Client: The target is a DUF493 domain-containing protein from Bdellovibrionota, with this sequence: MDNQQVQQFIDLLEQTYQWPDYYEFKFIIKIDDKFLVLDKLEGFLVTEIPSKQGNYIAVHARKLIKNTQEVVDVYQTMSTIKGIISL

The starting binder is a nanobody: QVQLQESGGGLVQAGGSLRLSCAASGNISSFDAMGWYRQAPGKERELVASINRAGLTNYADSVKGRFTISRDNAKNTVYLQMNSLKPEDTAVYYCAALDVSWDSGDNTFDDLRYYWGQGTQVTVSS

A model of the two together, with the target as the first chain:
């Protein structure tokens, strides 16, 4: 994301949330790669949801977030994981 | 069945602009993500841009700063604004929608379901 796109996302978050507040991240990845996601979510309350065919796993991660930049930082970190889908 | 219909492709000179549109037969706010992919002859289909339900956007490095994805839920349409076009942007551009079907009864979901449009040709001449 470039600076303009990050700022647009920041503005949306500021309109939606009053920090601190809980934020839930939702990611999907191939099951064989799940630890690439899980290893970056220390400190989150995590729920794992398998796909019926067994090829994918959804990871729902919830944390008390102090400010918008913290949300942006999580998405930016997770975006480095090949094959990740952020919902 | 979801149908996606692209429009706005064509021939344009290098440095020019095009705006692609993707009209959906279903409510686009119900999809988990929507995006644009492209495929040049002899190459793999690649992600160009995506937008998820929360409004988070992602772009291929080759298009950052030149392309902008957006959506208009009232018009049930997703757009790709393409500026500063280069000959290497020449490809068939496909609209895609991702629908994840959650099953609360057994706490699972179906595997990823992508819906694809038919594609629209973008040709950038020097």
């Amino acid at each position: 994301m470039d600076n303009q796109q990050v700022q647009q996302f920041i503005d949306l978050l500021e309109q939606t949330y009053q920090w601190p507040d809980y934020y839930e991240f939702k990611f999907i990845i191939k099951i064989d790669d799940k630890f690439l996601v899980l290893d970056k979510l220390e400190g989150f309350l995590v729920t794992e949801i398998p796909s019926k065919q067994g090829n994918y796993i959804a990871v729902h991660a919830r944390k008390l977030i102090k400010n918008t930049q913290e949300v942006v930082d999580v998405y930016q970190t997770m975006s480095t994981i090949k094959g990740i889908i952020s919902l | 069945q979801v149908q996606l219909q692209e429009s706005g492709g064509g021939l344009v000179q290098a440095g020019g602009s095009l705006r692609l549109s993707c009209a959906a037969s279903g409510n686009i706010s119900s999809f988990d993500a929507m995006g644009w992919y492209r495929q040049a002859p002899g190459k793999e289909r690649e992600l160009v841009a995506s937008i998820n339900r929360a409004g988070l956007t992602n772009y291929a490095d080759s298009v950052k700063g030149r392309f902008t994805i957006s959506r208009d839920n009232a018009k049930n349409t997703v757009y790709l604004q393409m500026n500063s076009l280069k000959p290497e942007d020449t490809a068939v551009y496909y609209c895609a929608a991702l629908d994840v079907s959650w099953d609360s009864g057994d706490n699972t979901f179906d595997d990823l379901r992508y819906y694809w449009g038919q594609g629209t040709q973008v040709t950038v001449s020097s």

How does it sit on the target?

Consultant: All structures and binding effects here are computed, not measured, and may be mistaken. Numbering runs sequentially along each chain, without an antibody scheme.

The binder's CDR3 supplies most of the interface. Its F109 lies against target I28, I49, P50, S51, Y56, I57 and A58, and pairs its backbone with P50 and K52. Binder L98, V100, W102 and L112 extend the hydrophobic contact, D103 forms a salt bridge with target K52, and D111 hydrogen-bonds to the loop from S51 to N55. In CDR2, N52 bonds to the backbone of target S86, while L56 rests on target M1 and Y75.

Client: What does L98->Y do in CDR3?

Consultant: It ranks far lower than the start. Leucine rests against target I85, whereas the tyrosine variant cannot be placed reliably. The ring may be too bulky, but there are no dependable new contacts to confirm that.

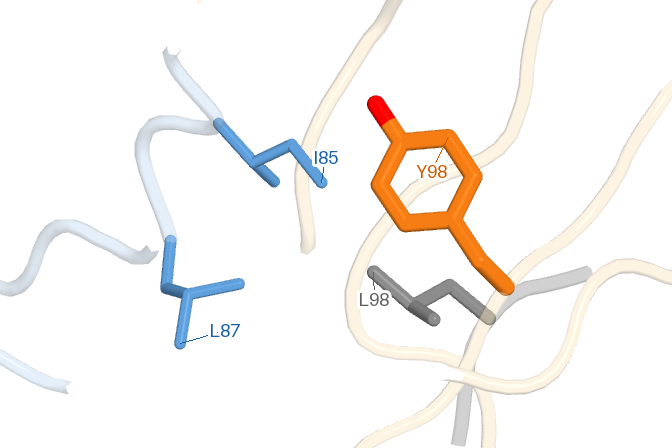
L98->Y beside target I85 and L87, with the old side chain gray, the new one orange and target residues blue. Throughout, dashed lines are the polar contacts of just the one model drawn; some don't hold up in repeat predictions, and the text doesn't count them.

Client: And A54->V, in CDR2?

Consultant: Predicted affinity is about the same, so the start remains the incumbent. Alanine only grazes F9 and L12 on a target helix. Valine makes firmer contact with F9, but binder T108 loses its contact with target K52, which may offset the gain.

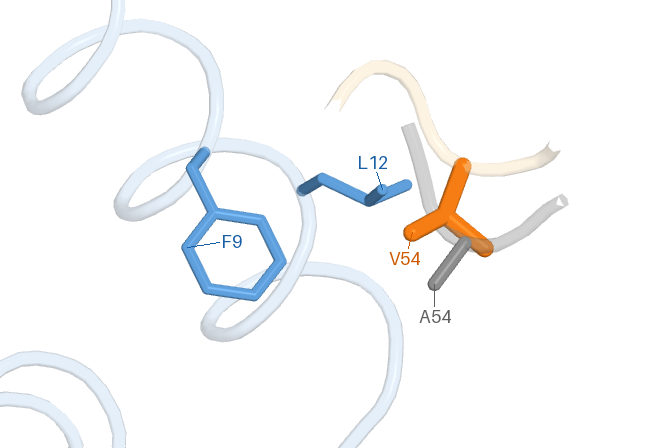
A54->V with target F9 and L12.

Client: How about nearby L56->V?

Consultant: Predicted affinity increases, and this variant becomes the incumbent. The shorter side chain keeps target Y75 and trades M1 for F9. Binder T57 takes up M1, while N52 gains packing against target S86 and a hydrogen bond to the L87 backbone. A compact residue seems to let CDR2 settle more closely.

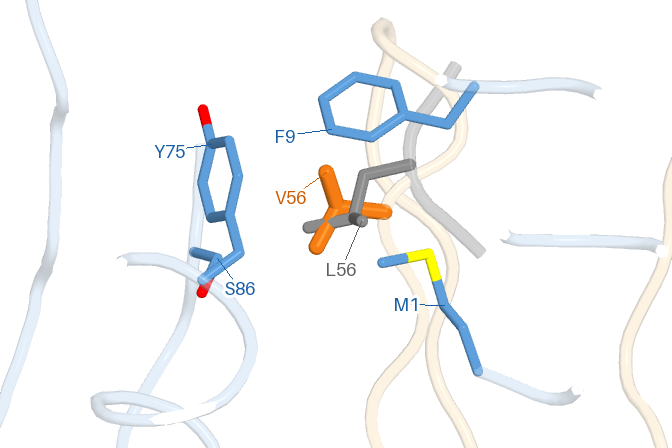
L56->V among target M1, F9, Y75 and S86.

Client: With V56 in place, what comes of L98->F?

Consultant: The variant ranks lower. In this incumbent, leucine just brushes target I85 and L87. Phenylalanine holds no lasting contact, and binder L112 loses target I85. Together with the tyrosine result, that suggests an aromatic ring fits poorly here.

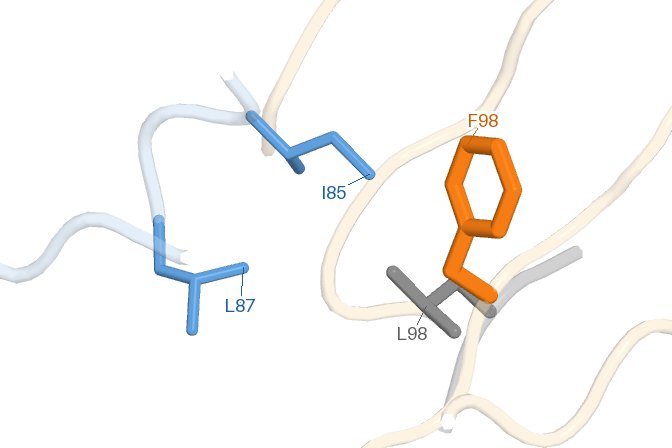
L98->F near target I85 and L87.

Client: What happens with N52->F in CDR2?

Consultant: Predicted affinity decreases. The ring lies against target I85 and S86, but cannot replace asparagine's hydrogen bonds to the S86 and L87 backbone. Binder V100 and W102 also lose L87. The exposed backbone at the target's C terminus appears to prefer a polar partner.

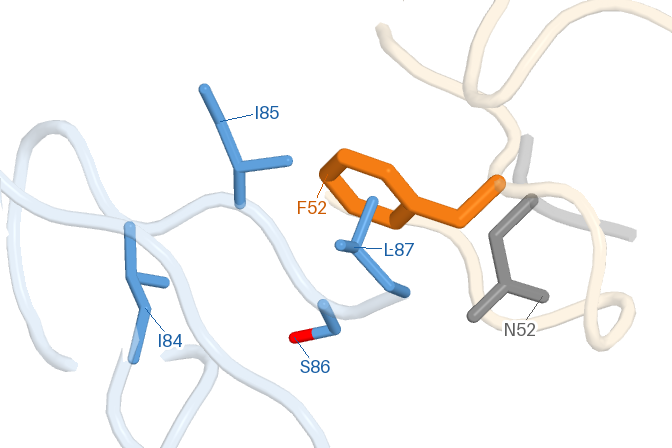
N52->F alongside target I84, I85, S86 and L87.

Client: How does N58->I + G105->D fare?

Consultant: It ranks higher, and both substitutions join the incumbent. Position 58, in CDR2, only skims target S79, I84 and S86 with either residue. Position 105, in CDR3, has no stable contact before or after. Elsewhere, binder N52 gains a hydrogen bond to target S86 and D111 gains one to the Q53 backbone, while L112 loses I85. This variant alone cannot apportion the credit.

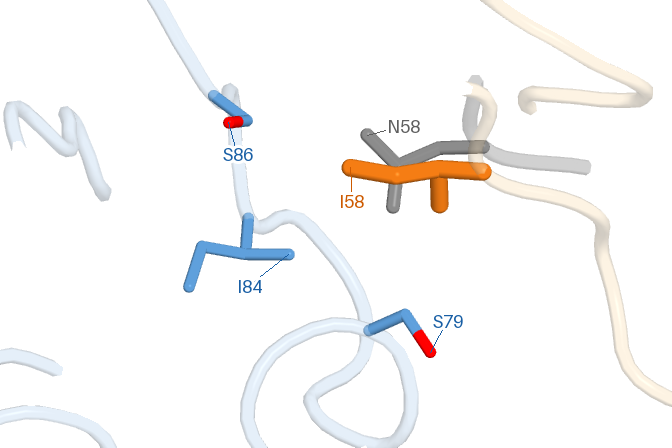
N58->I with target S79, I84 and S86.

Client: What about the reversal I58->N, keeping D105?

Consultant: That ranks lower, so isoleucine contributes in this background and stays. Asparagine hydrogen-bonds to target S86, but binder N52 loses a bond to that same serine. The asparagines may compete for it, which a nonpolar residue at 58 would avoid.

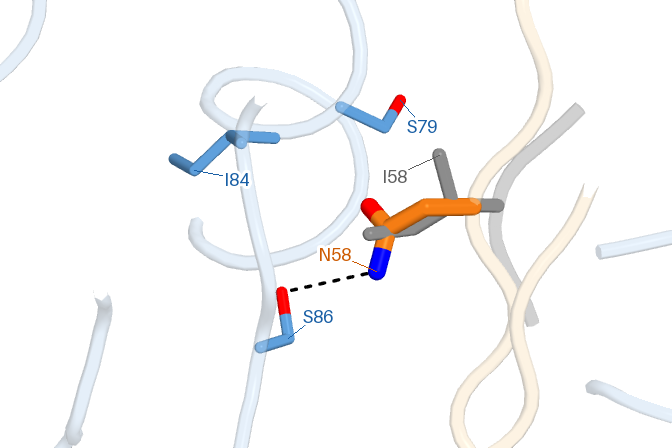
I58->N next to target S79, I84 and S86.

Client: And N107->D in CDR3?

Consultant: There is a decrease in predicted affinity. Asparagine lightly touches target I49 and P50, and aspartate only I49. Binder D111 also loses its bond to the Q53 backbone and its packing against N55. Extra negative charge might unsettle this already acidic CDR, though the faint direct contacts explain little.

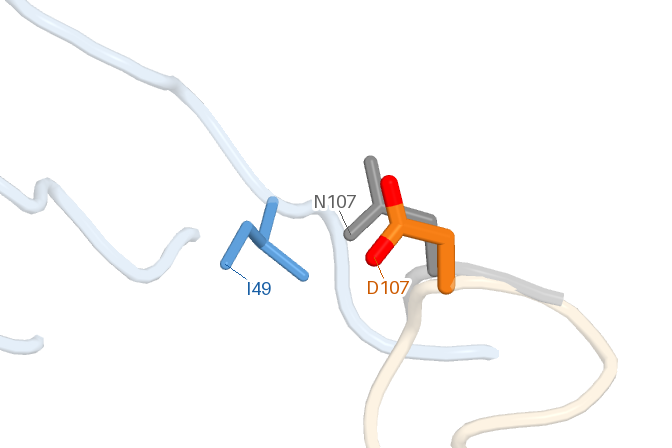
N107->D beside target I49.

Client: What is the effect of N52->T?

Consultant: Predicted affinity decreases sharply. Threonine still touches target L87, but the hydrogen bonds to S86 disappear, as do those from binder T57 and I69 to target Q5. Since phenylalanine also ranks lower, the position seems to need asparagine's particular reach and amide geometry, beyond simple polarity.

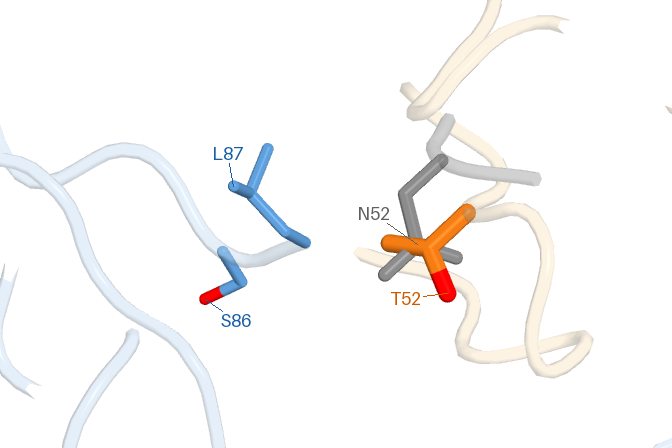
N52->T with target S86 and L87.

Client: Where does D111->Y in CDR3 land?

Consultant: Far lower than the incumbent. Aspartate hydrogen-bonds to target S51, N55 and the Q53 backbone, and sits against Y56. Tyrosine keeps no consistent contact. A small carboxylate can accept bonds from several directions within a turn, where a large ring probably cannot fit.

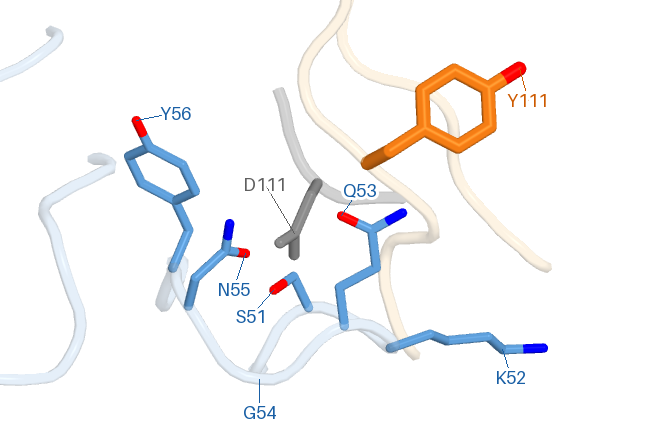
D111->Y at the target segment from S51 to Y56.

Client: What does V56->I give?

Consultant: A lower ranking. Both residues contact target F9 and Y75, but hydrogen bonds from binder T57 to target Q5 and from D111 to the Q53 backbone are lost. With leucine also behind valine, the likely reading is that extra bulk here shifts the binder unfavorably.

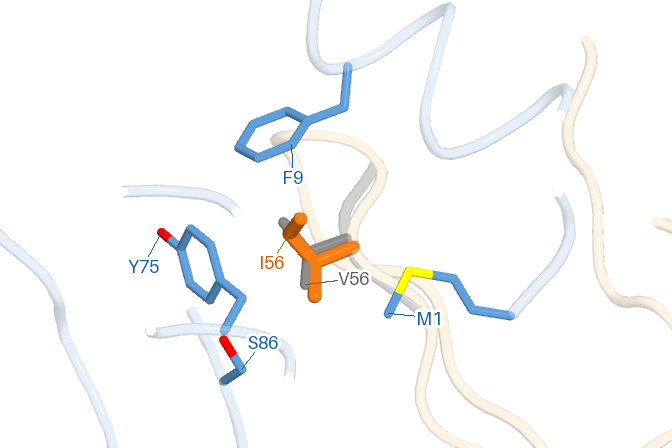
V56->I among target M1, F9, Y75 and S86.

Client: And A54->I?

Consultant: Predicted affinity increases greatly, making this the incumbent. Isoleucine presses against target F9, which alanine hardly reaches. Binder T57 gains a bond to the M1 backbone and L112 recovers I85, although N52 and D111 each give up some hydrogen bonding. Isoleucine may cover the aromatic ring more fully than valine does. However, valine also contacts F9 and is compared in the starting background, so length is not established as the cause.

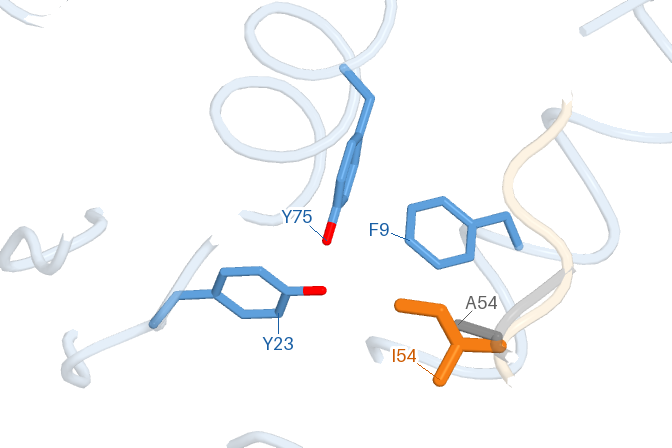
A54->I with target F9, Y23 and Y75.

Client: How does V100->A + L112->F do in CDR3?

Consultant: The pair ranks far lower. Valine contacts target I28 and L87, while alanine scarcely reaches I28. Phenylalanine at 112 keeps target I28 and Y56 but drops I85, and binder W102 loses L87. The hydrophobic patch looks less well filled, though neither substitution can be blamed separately.

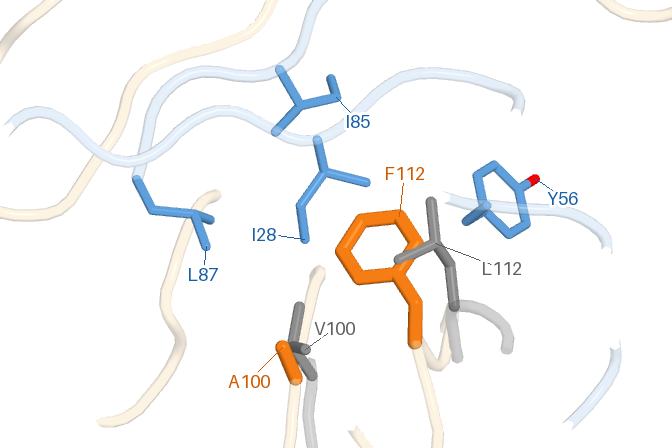
V100->A + L112->F against target I28, Y56, I85 and L87.

Client: What about F109->W?

Consultant: It decreases predicted affinity. Tryptophan touches the same target residues and adds a hydrogen bond to the I49 backbone, but the backbone pairing with P50 goes. So does the salt bridge from binder D103 to target K52, although T108 and D110 form new bonds to K52. The larger ring apparently fits only by rearranging the loop.

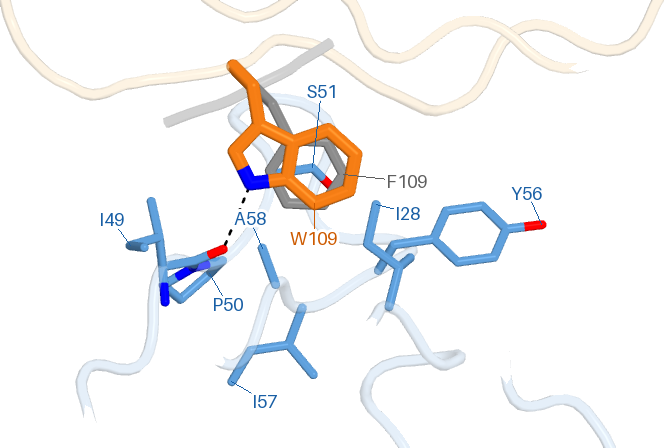
F109->W amid target I28, I49, P50, S51, Y56, I57 and A58.

Client: And M34->V, in CDR1?

Consultant: The ranking is essentially unchanged, and the incumbent keeps methionine. Neither side chain engages the target steadily, which is consistent with a neutral result.

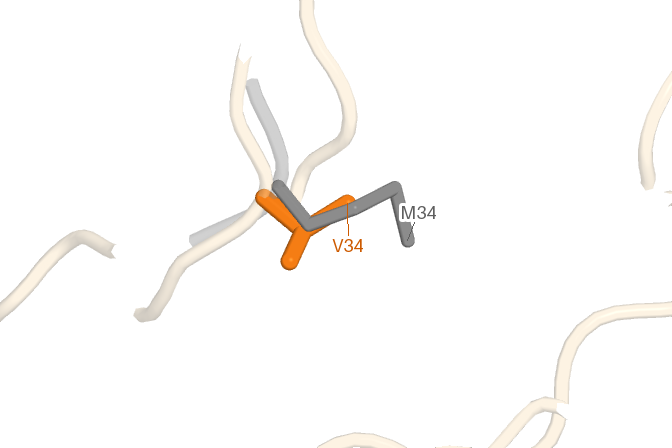
M34->V, with no target residue close enough to draw.

Client: How does F109->Y compare?

Consultant: It ranks lower. Tyrosine retains target I49, A58 and the backbone bond with K52, but loses the rest of phenylalanine's contacts, including I28, Y56 and the pairing with P50. As with tryptophan, a larger, more polar ring seems to disturb a close fit against the target's strands.

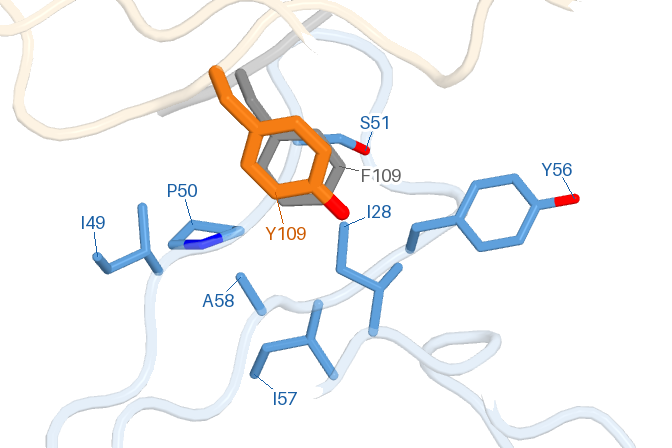
F109->Y surrounded by target I28, I49, P50, S51, Y56, I57 and A58.

Client: What follows from L112->Y?

Consultant: A large decrease in predicted affinity. Tyrosine meets target I28, Y56 and I85 just as leucine does, so its own contacts do not explain the drop. Binder W102 loses L87 and F109 loses its backbone bond with P50, while T108 gains bonds to the target backbone. The ring may be pushing CDR3 into a less favorable arrangement.

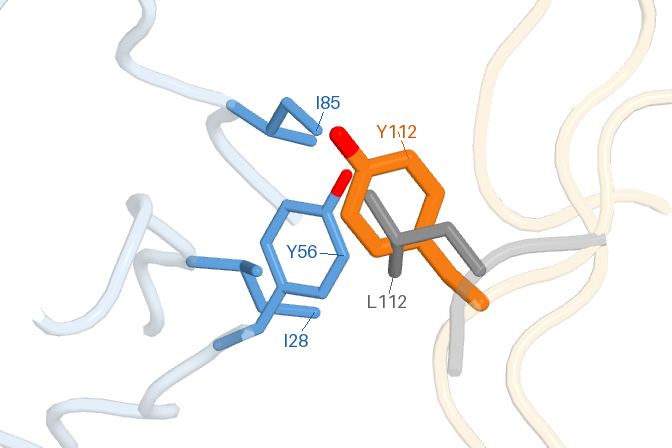
L112->Y with target I28, Y56 and I85.

Client: Which design is best overall?

Consultant: The one carrying A54->I + L56->V + N58->I + G105->D. It ranks far higher than the start and has a confidently predicted interface. Its sequence is: QVQLQESGGGLVQAGGSLRLSCAASGNISSFDAMGWYRQAPGKERELVASINRIGVTIYADSVKGRFTISRDNAKNTVYLQMNSLKPEDTAVYYCAALDVSWDSDDNTFDDLRYYWGQGTQVTVSS

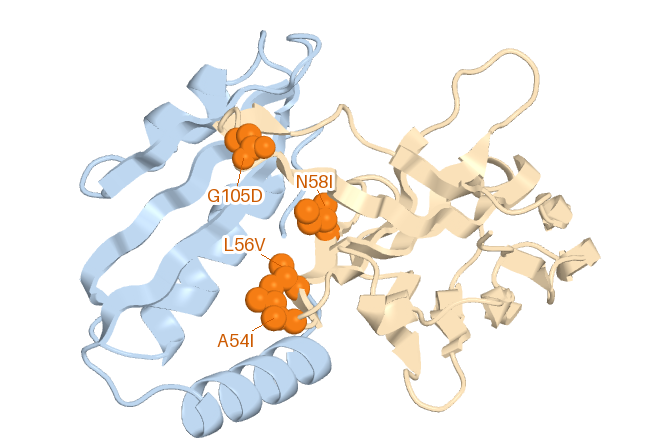
The final complex, with the target pale blue, the binder pale orange and side chains that differ from the start as orange spheres.

Client: So what does this target want from a binder?

Consultant: In CDR2, the predictions favor carefully sized aliphatic residues: I54 against target F9, the smaller V56 against F9 and Y75, and I58 beside I84. They also favor asparagine at binder position 52 for bonding to the S86 backbone. D105 is carried along without evidence of its own benefit.

In CDR3, they favor keeping F109 against the target's strands, D111 bonded to target S51 and N55, and L98, V100 and L112 over the patch formed by target I28, Y56, I85 and L87. Binder W102 adds hydrophobic contact, and D103 and D110 pair with target K52, though no variant probes those positions.

The predictions argue against aromatic rings at 52, 98, 111 and 112, threonine at 52, extra bulk at 56 or 109, and aspartate at 107.